Side-chain edits in a nanobody against a Buttiauxella DUF1120 protein

The target is a DUF1120 domain-containing protein from Buttiauxella: MRFYMKKIILATLVAAATCSSYAAETTQLKVQGKLVAAACTPSLSDGGAVDFGDISVSALSATEVNQMGDKHITLTIECDSATKVGFTNEDTRKDTDPNISVKFDNGVVLGNPGNIFGLGQTAEGVGIGSYGIRVDSNNVTADGITTPIIYQQKDHAAGAGWTASAGTLQDSDFRTITVGDPTTPKAFITGVFPMTVAAAIQPTETLSLTDETALDGEMTFSLVYL

The starting nanobody is: QWQLVESGGGLVQAGGSLRLSCTASGFTVSNVNSGWYRQTAGNEREWVAFIIREGITLYADSVKGRFTISRDNAKNTVYLQMNSLKPEDTAVYYCAAQRVINFIVTLYWGQGTPVTVSS

Predicted starting complex, target first:
């Protein structure tokens, strides 16, 4: 066992000078952030469901189209900041639509195939019925202010304009709907779009009802940033 | 060609009423969306009320319950009944109609009718 001797060597100072060529006393400022798209989020009341409940087949006409009356649902568009945004819609059950007229409680009748949507089909492939959707144009708000709804049709060519809307939805993303003065979209943080849904069911003699048959309408709502 | 002629403006005391008229020529008023805007000096025109071809009436929050828009198709005329008028309703009131050709929307404007609400 030999004694350990500590020696301070001048080579340590040279090594420290050499190390200072590689190890600098520095600090760093970092510029950070993320580039993100503007975010608006659509939501529907009642979990997105419009439910006509249990419908007794014995209460339906065998020979006449059965009008089921109105139901209500609200689309809300919530944005992180004031944003010009609208929406389109697409019927995912279009092929089931038998194109029967739909009557709203206020007397409006929709019968144009572009304005009515499919409710699904029976086990034998017969379209059960049609439904329509109308935005309640007098009750739409942008940031709590009653605001007109406006639409622009497909083929948004240069110079295409906006038209005041009665609120009727059209299939195949044909209409982009938003709020604004009758010609100009308005930016909002919160847009509230109350809607009325009406349905019609085919005469039961046309339907081959052997078992419980569900209404199976489905609509996709998509945001359009303007 | 399309023309819109406003009338019925004037001076009225606060709490009073006026009825504005907009007579259309060159088109049928029930076939278009039309309504009223107003403008104060140095400001942009502000939407007031609209009646769409389907007959639905729309109002700005500032006038809802006090103003009523209507149309008389036989006279080809749009009306704005203004009740419970306030000094802040003082403006030049313009009739407007939407013309749509090949998806291009053009607003046609009347000449304007001044309304003054004195305190």
């Amino acid at each position: 066992m030999r004694f350990y001797m500590k020696k301070i060597i001048l080579a340590t100072l040279v090594a420290a000078a050499t190390c200072s060529s590689y190890a600098a006393e520095t600090t760093q400022l970092k510029v950070q952030g993320k580039l993100v798209a503007a975010a608006c989020t659509p939501s529907l009341s009642d979990g997105g469901a419009v439910d006509f409940g249990d419908i007794s087949v014995s209460a339906l006409s065998a020979t006449e189209v059965n009008q089921m009356g109105d139901k209500h649902i609200t689309l809300t568009i919530e944005c992180d900041s004031a944003t010009k945004v609208g929406f389109t819609n697409e019927d995912t059950r279009k092929d089931t639509d038998p194109n029967i007229s739909v009557k709203f409680d206020n007397g409006v009748v929709l019968g144009n195939p572009g304005n009515i949507f499919g409710l699904g089909q029976t086990a034998e492939g017969v379209g059960i019925g049609s439904y329509g959707i109308r935005v309640d144009s007098n009750n739409v708000t942008a940031d709590g202010i009653t605001t007109p709804i406006i639409y622009q049709q497909k083929d948004h060519a240069a110079g295409a304009g906006w038209t005041a809307s009665a609120g009727t939805l059209q299939d195949s993303d044909f209409r982009t709907i938003t709020v604004g003065d009758p010609t100009t979209p308005k930016a909002f943080i919160t847009g509230v779009f109350p809607m009325t849904v009406a349905a019609a069911i085919q005469p039961t003699e046309t339907l081959s009802l052997t078992d419980e048959t569900a209404l199976d309408g489905e609509m996709t709502f998509s945001l359009v940033y303007l | 060609q399309w023309q819109l002629v406003e009338s019925g403006g004037g001076l009225v005391q606060a709490g009073g009423s006026l009825r504005l008229s907009c007579t259309a020529s060159g088109f049928t008023v029930s076939n278009v969306n039309s309504g009223w805007y107003r403008q104060t000096a140095g400001n942009e025109r502000e939407w007031v009320a609209f009646i769409i071809r389907e007959g639905i009436t729309l109002y700005a929050d500032s006038v809802k319950g006090r103003f009523t828009i209507s149309r008389d198709n036989a006279k080809n005329t749009v009306y704005l009944q203004m009740n419970s008028l306030k000094p802040e309703d003082t403006a030049v009131y313009y009739c407007a109609a939407q013309r749509v050709i090949n998806f291009i929307v053009t607003l046609y404007w009347g000449q304007g009718t001044p309304v003054t609400v004195s305190s």

The site is mostly loops. The nanobody's CDR2 lies against target Ser137, Asn138, Pro148, Ala164, Ala166 and Pro182, and CDR1 reaches Ala164. CDR3 meets target Gln153, Gly161, Trp162, Ala164, Pro182 and Thr183. From the framework, Trp47 rests on target Pro148 and Pro182, and Asp61 on Ile145 and Thr146. Throughout, residues numbered above 119 are the target's and the others are the binder's.

All structures and binding effects described here are computed, not measured. Each variant is compared with the parent sequence, meaning the best design up to that point.

With p.Tyr59Thr + p.Gln98Trp, predicted affinity is much lower. In the parent sequence, CDR3 Gln98 hydrogen-bonds to the backbone of target Ala164 and Pro182, while CDR2 Tyr59 only grazes Thr146. The variant cannot be placed reliably, so its contacts are unknown. A bulky indole probably cannot reproduce the amide's bonds, though either edit could contribute.

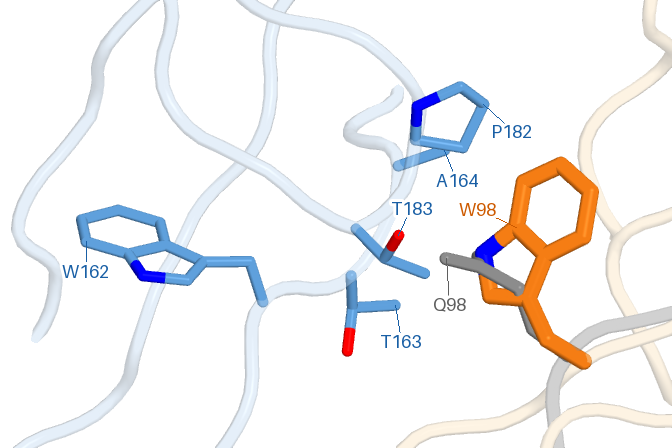
Binder p.Gln98Trp, laid onto the parent sequence's pose, near target Trp162, Ala164 and Pro182, with the old side chain gray, the new one orange and target residues blue. Throughout, dashed lines are the polar contacts of just the one model drawn; the discussion ignores those that don't recur across predictions.

The pair p.Leu58Met + p.Gln98Met is expected to reduce affinity. CDR2 Leu58 originally sits against target Ser137, Asn138 and Pro148, and no dependable pose shows what replaces those contacts. At binder position 98, methionine is close to glutamine in length but lacks its amide, so lost hydrogen bonding is a plausible cause.

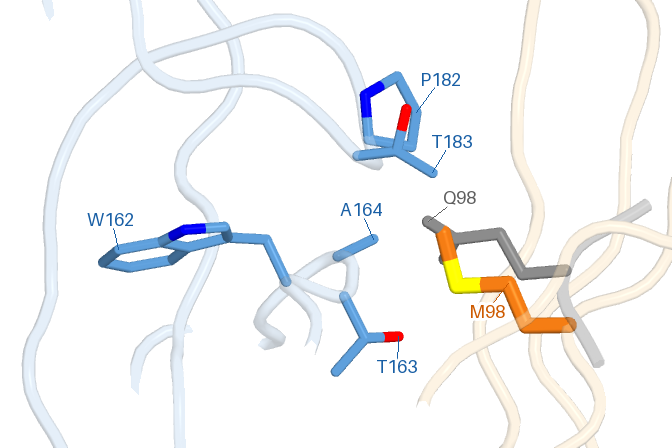
Binder p.Gln98Met beside target Trp162, Ala164 and Pro182.

For p.Ile52Met + p.Leu107Gln, the modelled interaction gets much weaker. CDR2 Ile52 normally touches target Ala166, and CDR3 Leu107 touches Thr183. Both branched hydrophobic side chains become more flexible ones, one of them polar. That may loosen the fit, but the variant's placement is too uncertain to tell.

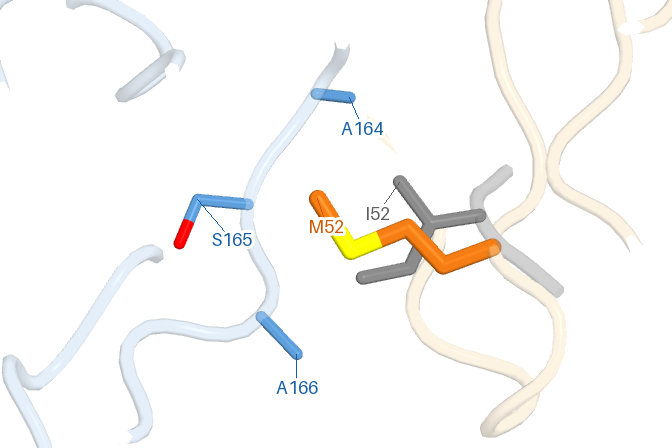
Binder p.Ile52Met with target Ala164, Ser165 and Ala166.

The variant p.Ile52Tyr + p.Leu58Tyr is far inferior by the score. It puts two aromatic rings into CDR2, where aliphatic side chains meet target Ala166 and the patch around Pro148. No reliable complex emerges. One ring that fails to fit could be enough, so this does not judge either tyrosine individually.

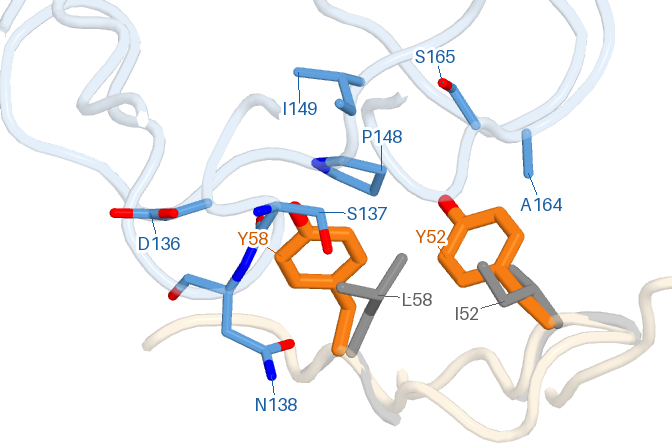
Binder p.Ile52Tyr + p.Leu58Tyr, laid onto the parent sequence's pose, near target Ser137, Pro148 and Ser165.

Combining p.Phe50Tyr + p.Glu54Ile is predicted to be very damaging. In CDR2, Phe50 lies against target Ala164 and Pro182, and Glu54 against Ala166. Burying a new hydroxyl on a nonpolar surface could be costly, as could a β-branched residue in the CDR2 turn. Without a trustworthy pose, both remain guesses.

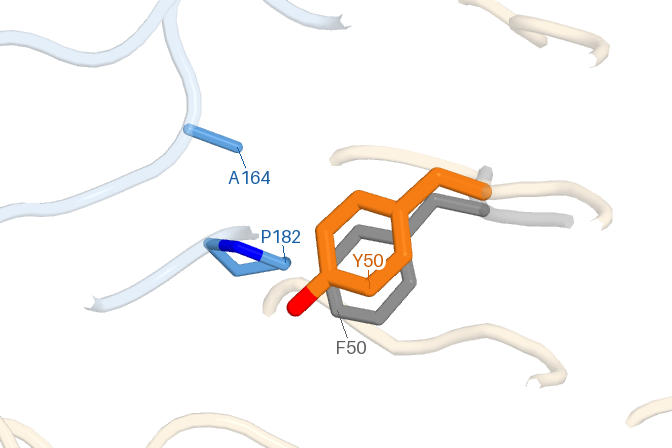
Binder p.Phe50Tyr beside target Ala164 and Pro182.

Predicted affinity is much lower with p.Asn33Thr + p.Val105Ile. CDR1 Asn33 starts with a hydrogen bond to the backbone of target Ala164, and CDR3 Val105 rests on Gly161 and Trp162. The variant has no well-defined position on the target. Threonine may not reach the backbone as asparagine does, or isoleucine's extra carbon may crowd the loop.

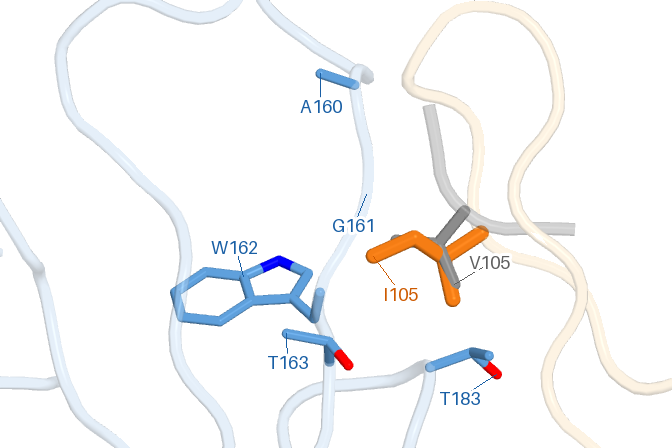
Binder p.Val105Ile near target Gly161, Trp162 and Thr163.

The edits p.Glu54Thr + p.Phe103Asn are expected to reduce affinity sharply. Besides Glu54's contact with target Ala166, they affect CDR3 Phe103, which leans on Gln153 and forms a main-chain hydrogen bond with Gly161. The new arrangement is uncertain, and the old contacts do not reveal which edit matters.

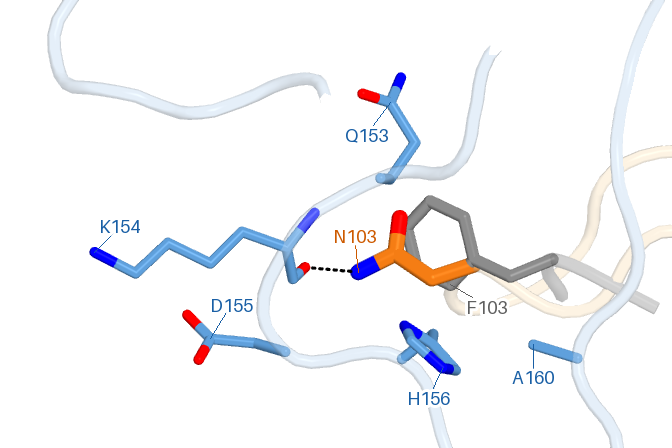
Binder p.Phe103Asn near target Gln153, His156 and Ala160.

At the same positions, p.Glu54Phe + p.Phe103Trp makes the modelled interaction much weaker. Larger rings now replace the side chains facing target Ala166 and Gln153, again without a credible pose. Every variant so far that replaces binder Glu54 fares badly, which suggests keeping it, although each also carries another edit.

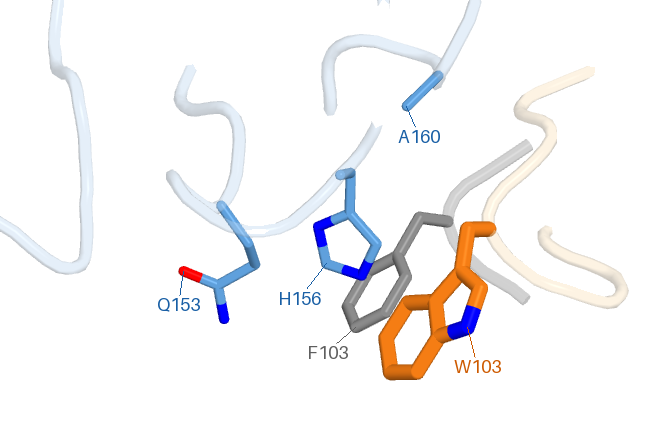
Binder p.Phe103Trp with target Gln153, His156 and Ala160.

With p.Thr57Leu + p.Leu58Tyr, predicted affinity is much higher. Binder position 57 only brushes target Asn138, before and after. Tyr58 keeps leucine's contacts with Ser137 and Pro148, gives up Asn138, and adds a hydrogen bond to the backbone of Ser165. A ring suits a proline surface, and its hydroxyl can anchor to a neighboring loop, so Tyr58 is the likelier contributor, though it is not isolated here. The earlier double-tyrosine result may therefore reflect Tyr52 or the absence of Leu57. Both edits enter the parent sequence.

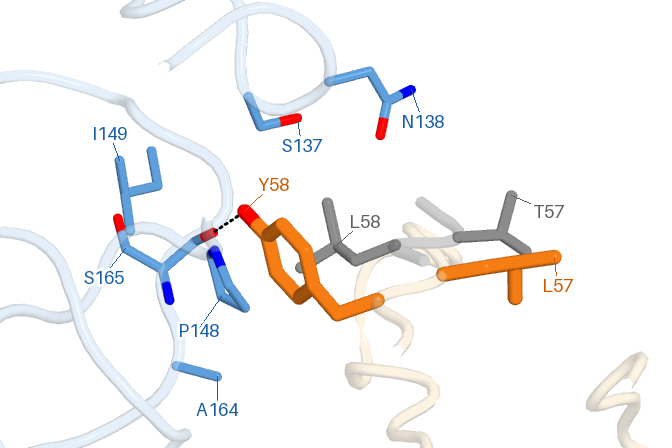
Binder p.Thr57Leu + p.Leu58Tyr near target Ser137, Asn138, Pro148 and Ser165.

The variant p.Phe103Gly + p.Ile104Thr is inferior by the score. Removing the CDR3 ring removes its contact with target Gln153, and the main-chain hydrogen bond moves from Gly161 to Ala157. Ile104 skims Gly159, and Thr104 is just as marginal near Ala157 and Ala160. Binder Asp61 also loses its packing against Ile145. The loop seems to settle less favorably, and neither edit is kept.

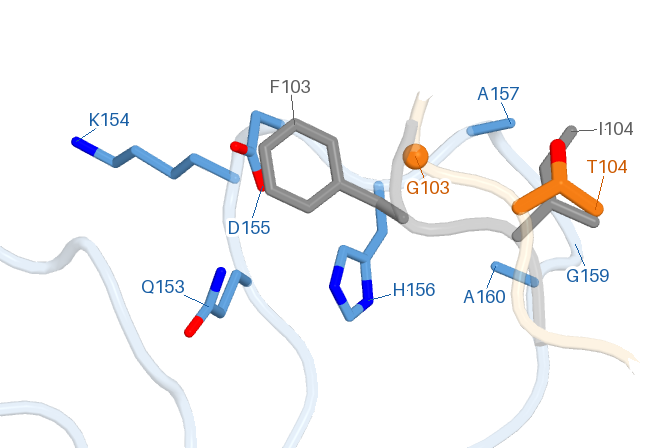
Binder p.Phe103Gly + p.Ile104Thr near target Gln153, Ala157, Gly159 and Ala160.

The pair p.Ile104Thr + p.Val105Thr is expected to enhance affinity. Binder position 104 goes from a glancing touch on target Gly159 to resting against Ala160. Val105 contacts only Gly161 in the current parent sequence, whereas Thr105 lies along Gly161, Trp162 and Thr163, hydrogen-bonds to Thr163, and pairs its backbone with that of Ala160. Threonine has nearly valine's shape with a hydroxyl in place of a methyl, which plausibly preserves the fit while satisfying a polar neighbor. Both edits are carried forward.

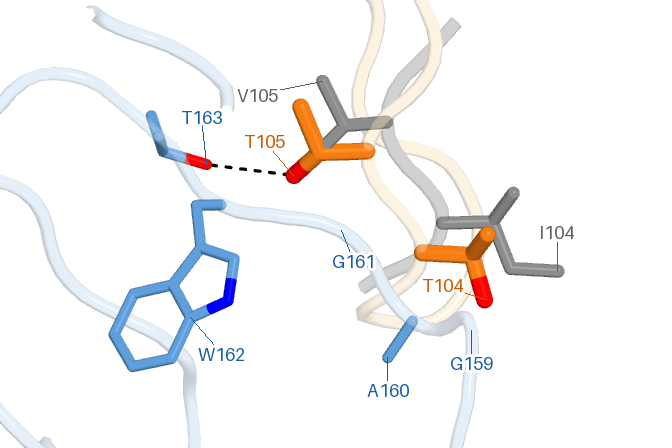
Binder p.Ile104Thr + p.Val105Thr along target Gly159 to Thr163.

For p.Tyr58Leu + p.Leu107Thr, the modelled interaction gets much weaker. Leu58 touches only target Asn138, giving up tyrosine's contacts with Ser137 and Pro148 and its bond to Ser165. Thr107 still meets Thr183. Elsewhere, binder Phe50 and Ile52 gain contact with Ala164, while Asp61 leaves Ile145. Loss of the tyrosine anchor is the most apparent explanation.

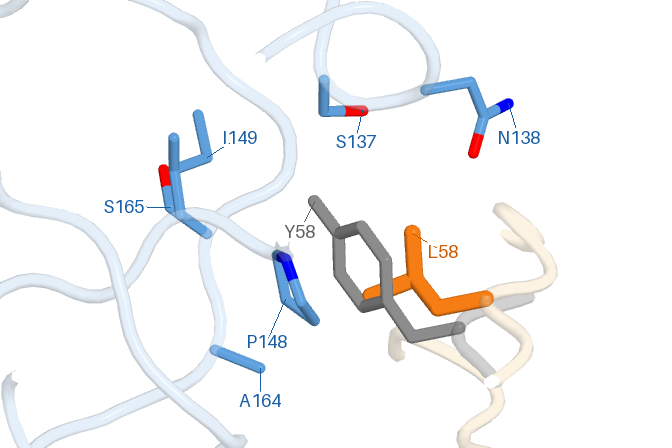
Binder p.Tyr58Leu near target Ser137, Asn138, Pro148 and Ser165.

Making p.Ile56Val + p.Tyr58Leu is predicted to be strongly damaging. CDR2 Val56 retains isoleucine's contact with target Ala166, while Leu58 keeps Pro148 but loses Ser137 and the Ser165 bond. Again, binder Ile52 gains Ala164 and Asp61 loses Ile145. The same reversion doing badly with different partners strengthens the case for Tyr58.

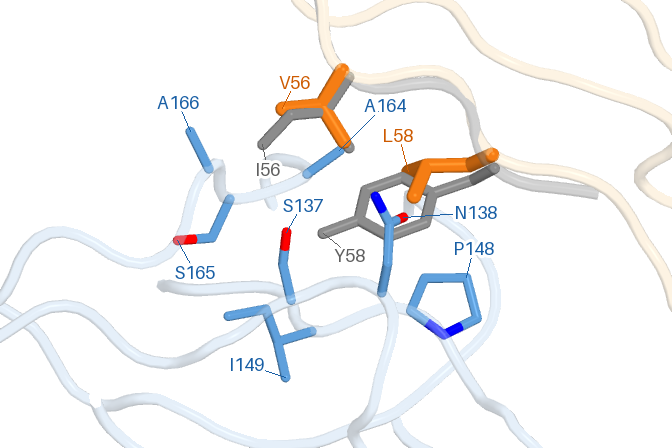
Binder p.Ile56Val + p.Tyr58Leu beside target Ser137, Pro148, Ser165 and Ala166.

Predicted affinity is far lower for p.Gln98Asn + p.Thr104Ile. In the present parent sequence, Gln98 hydrogen-bonds to the backbone of target Trp162, Ala164 and Pro182 and lies against Thr163, while Thr104 meets Ala160. The variant cannot be positioned with confidence. Asparagine keeps the amide but is one methylene shorter, perhaps too short to bridge these target loops.

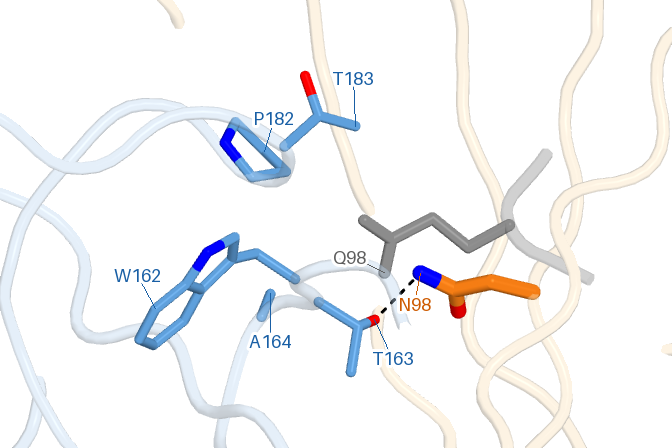
Binder p.Gln98Asn among target Trp162, Thr163, Ala164 and Pro182.

The variant p.Ile56Leu + p.Tyr58Arg is markedly inferior by the score. Leu56 still touches target Ala166. Arg58 keeps the contacts with Ser137 and Pro148, but hydrogen-bonds to Ser137 and Asn138 instead of the Ser165 backbone. Binder Ile52 gains Ala164 and Asp61 loses Ile145. New bonds from a flexible, charged side chain apparently do not substitute for a rigid ring with a well-placed hydroxyl.

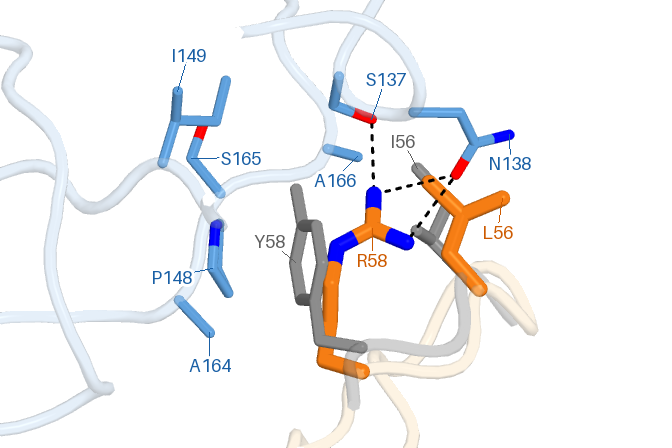
Binder p.Ile56Leu + p.Tyr58Arg near target Ser137, Asn138, Pro148, Ser165 and Ala166.

The combination p.Phe103Gly + p.Thr104Ile is predicted to be tolerated, with essentially no change. Gly103 trades phenylalanine's packing against target Gln153 for faint contact with Gln153 and Ala160, and Ile104 rests on Ala160 as threonine does. Unlike the earlier glycine variant, this one has Thr105, which may hold the loop in place without the ring. It also points to Asn98, more than Ile104, as the problem in that earlier pairing. The parent sequence stays as it is.

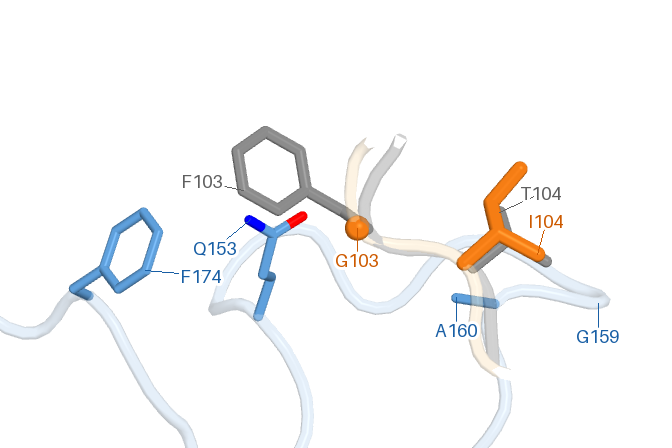
Binder p.Phe103Gly + p.Thr104Ile with target Gln153, Gly159, Ala160 and Phe174.

The edits p.Asn33Met + p.Thr104Ser are expected to reduce affinity greatly. Methionine cannot reproduce an asparagine side-chain bond to the backbone of target Ala164, and serine offers less surface to Ala160 than threonine. No reliable pose separates these effects, but both variants that replace binder Asn33 do very poorly, making it the stronger suspect.

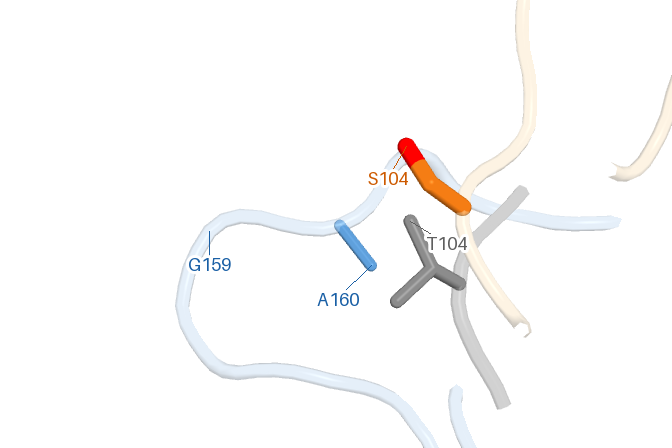
Binder p.Thr104Ser beside target Gly159 and Ala160.

The best design overall carries p.Thr57Leu + p.Leu58Tyr + p.Ile104Thr + p.Val105Thr. Its predicted affinity is much higher than the starting nanobody's, and its interface is modelled with confidence.

Its sequence is: QWQLVESGGGLVQAGGSLRLSCTASGFTVSNVNSGWYRQTAGNEREWVAFIIREGILYYADSVKGRFTISRDNAKNTVYLQMNSLKPEDTAVYYCAAQRVINFTTTLYWGQGTPVTVSS

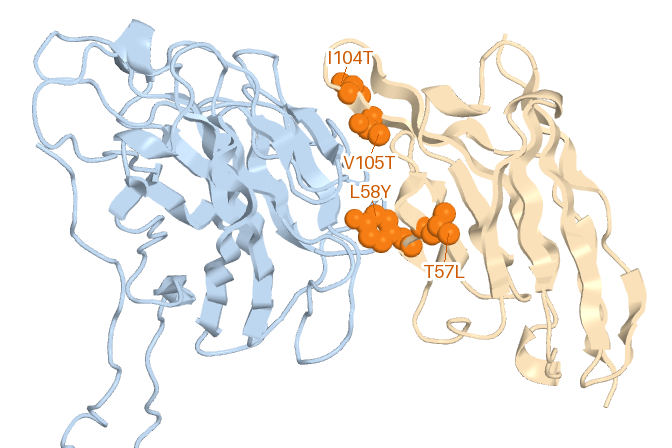
The whole final complex, with the target pale blue, the binder pale orange and side chains that differ from the start as orange spheres.

Against this target, the predictions favor polar groups that reach exposed loop backbone, surrounded by close packing. On the binder, that means Asn33 bonding to target Ala164, a full-length Gln98 bridging Trp162, Ala164 and Pro182, and Tyr58 covering Ser137 and Pro148 while bonding to Ser165. They also favor a small, hydroxyl-bearing Thr105 along target Gly161 to Thr163. Leu57 and Thr104 accompany the gains, but because all edits come in pairs, individual contributions remain inferences.

The supporting contacts come from binder Trp47 and Phe50, whose rings meet target Pro182; Ile52, Glu54 and Ile56 around Ala166; Leu107 on Thr183; and Asp61 on Ile145. Binder positions 103 and 104 look more forgiving once Thr105 is present, at least for glycine and isoleucine together. The predictions argue against replacing the amides at 33 and 98, exchanging Tyr58 for leucine or arginine, or reshaping CDR2 at 50, 52 and 54.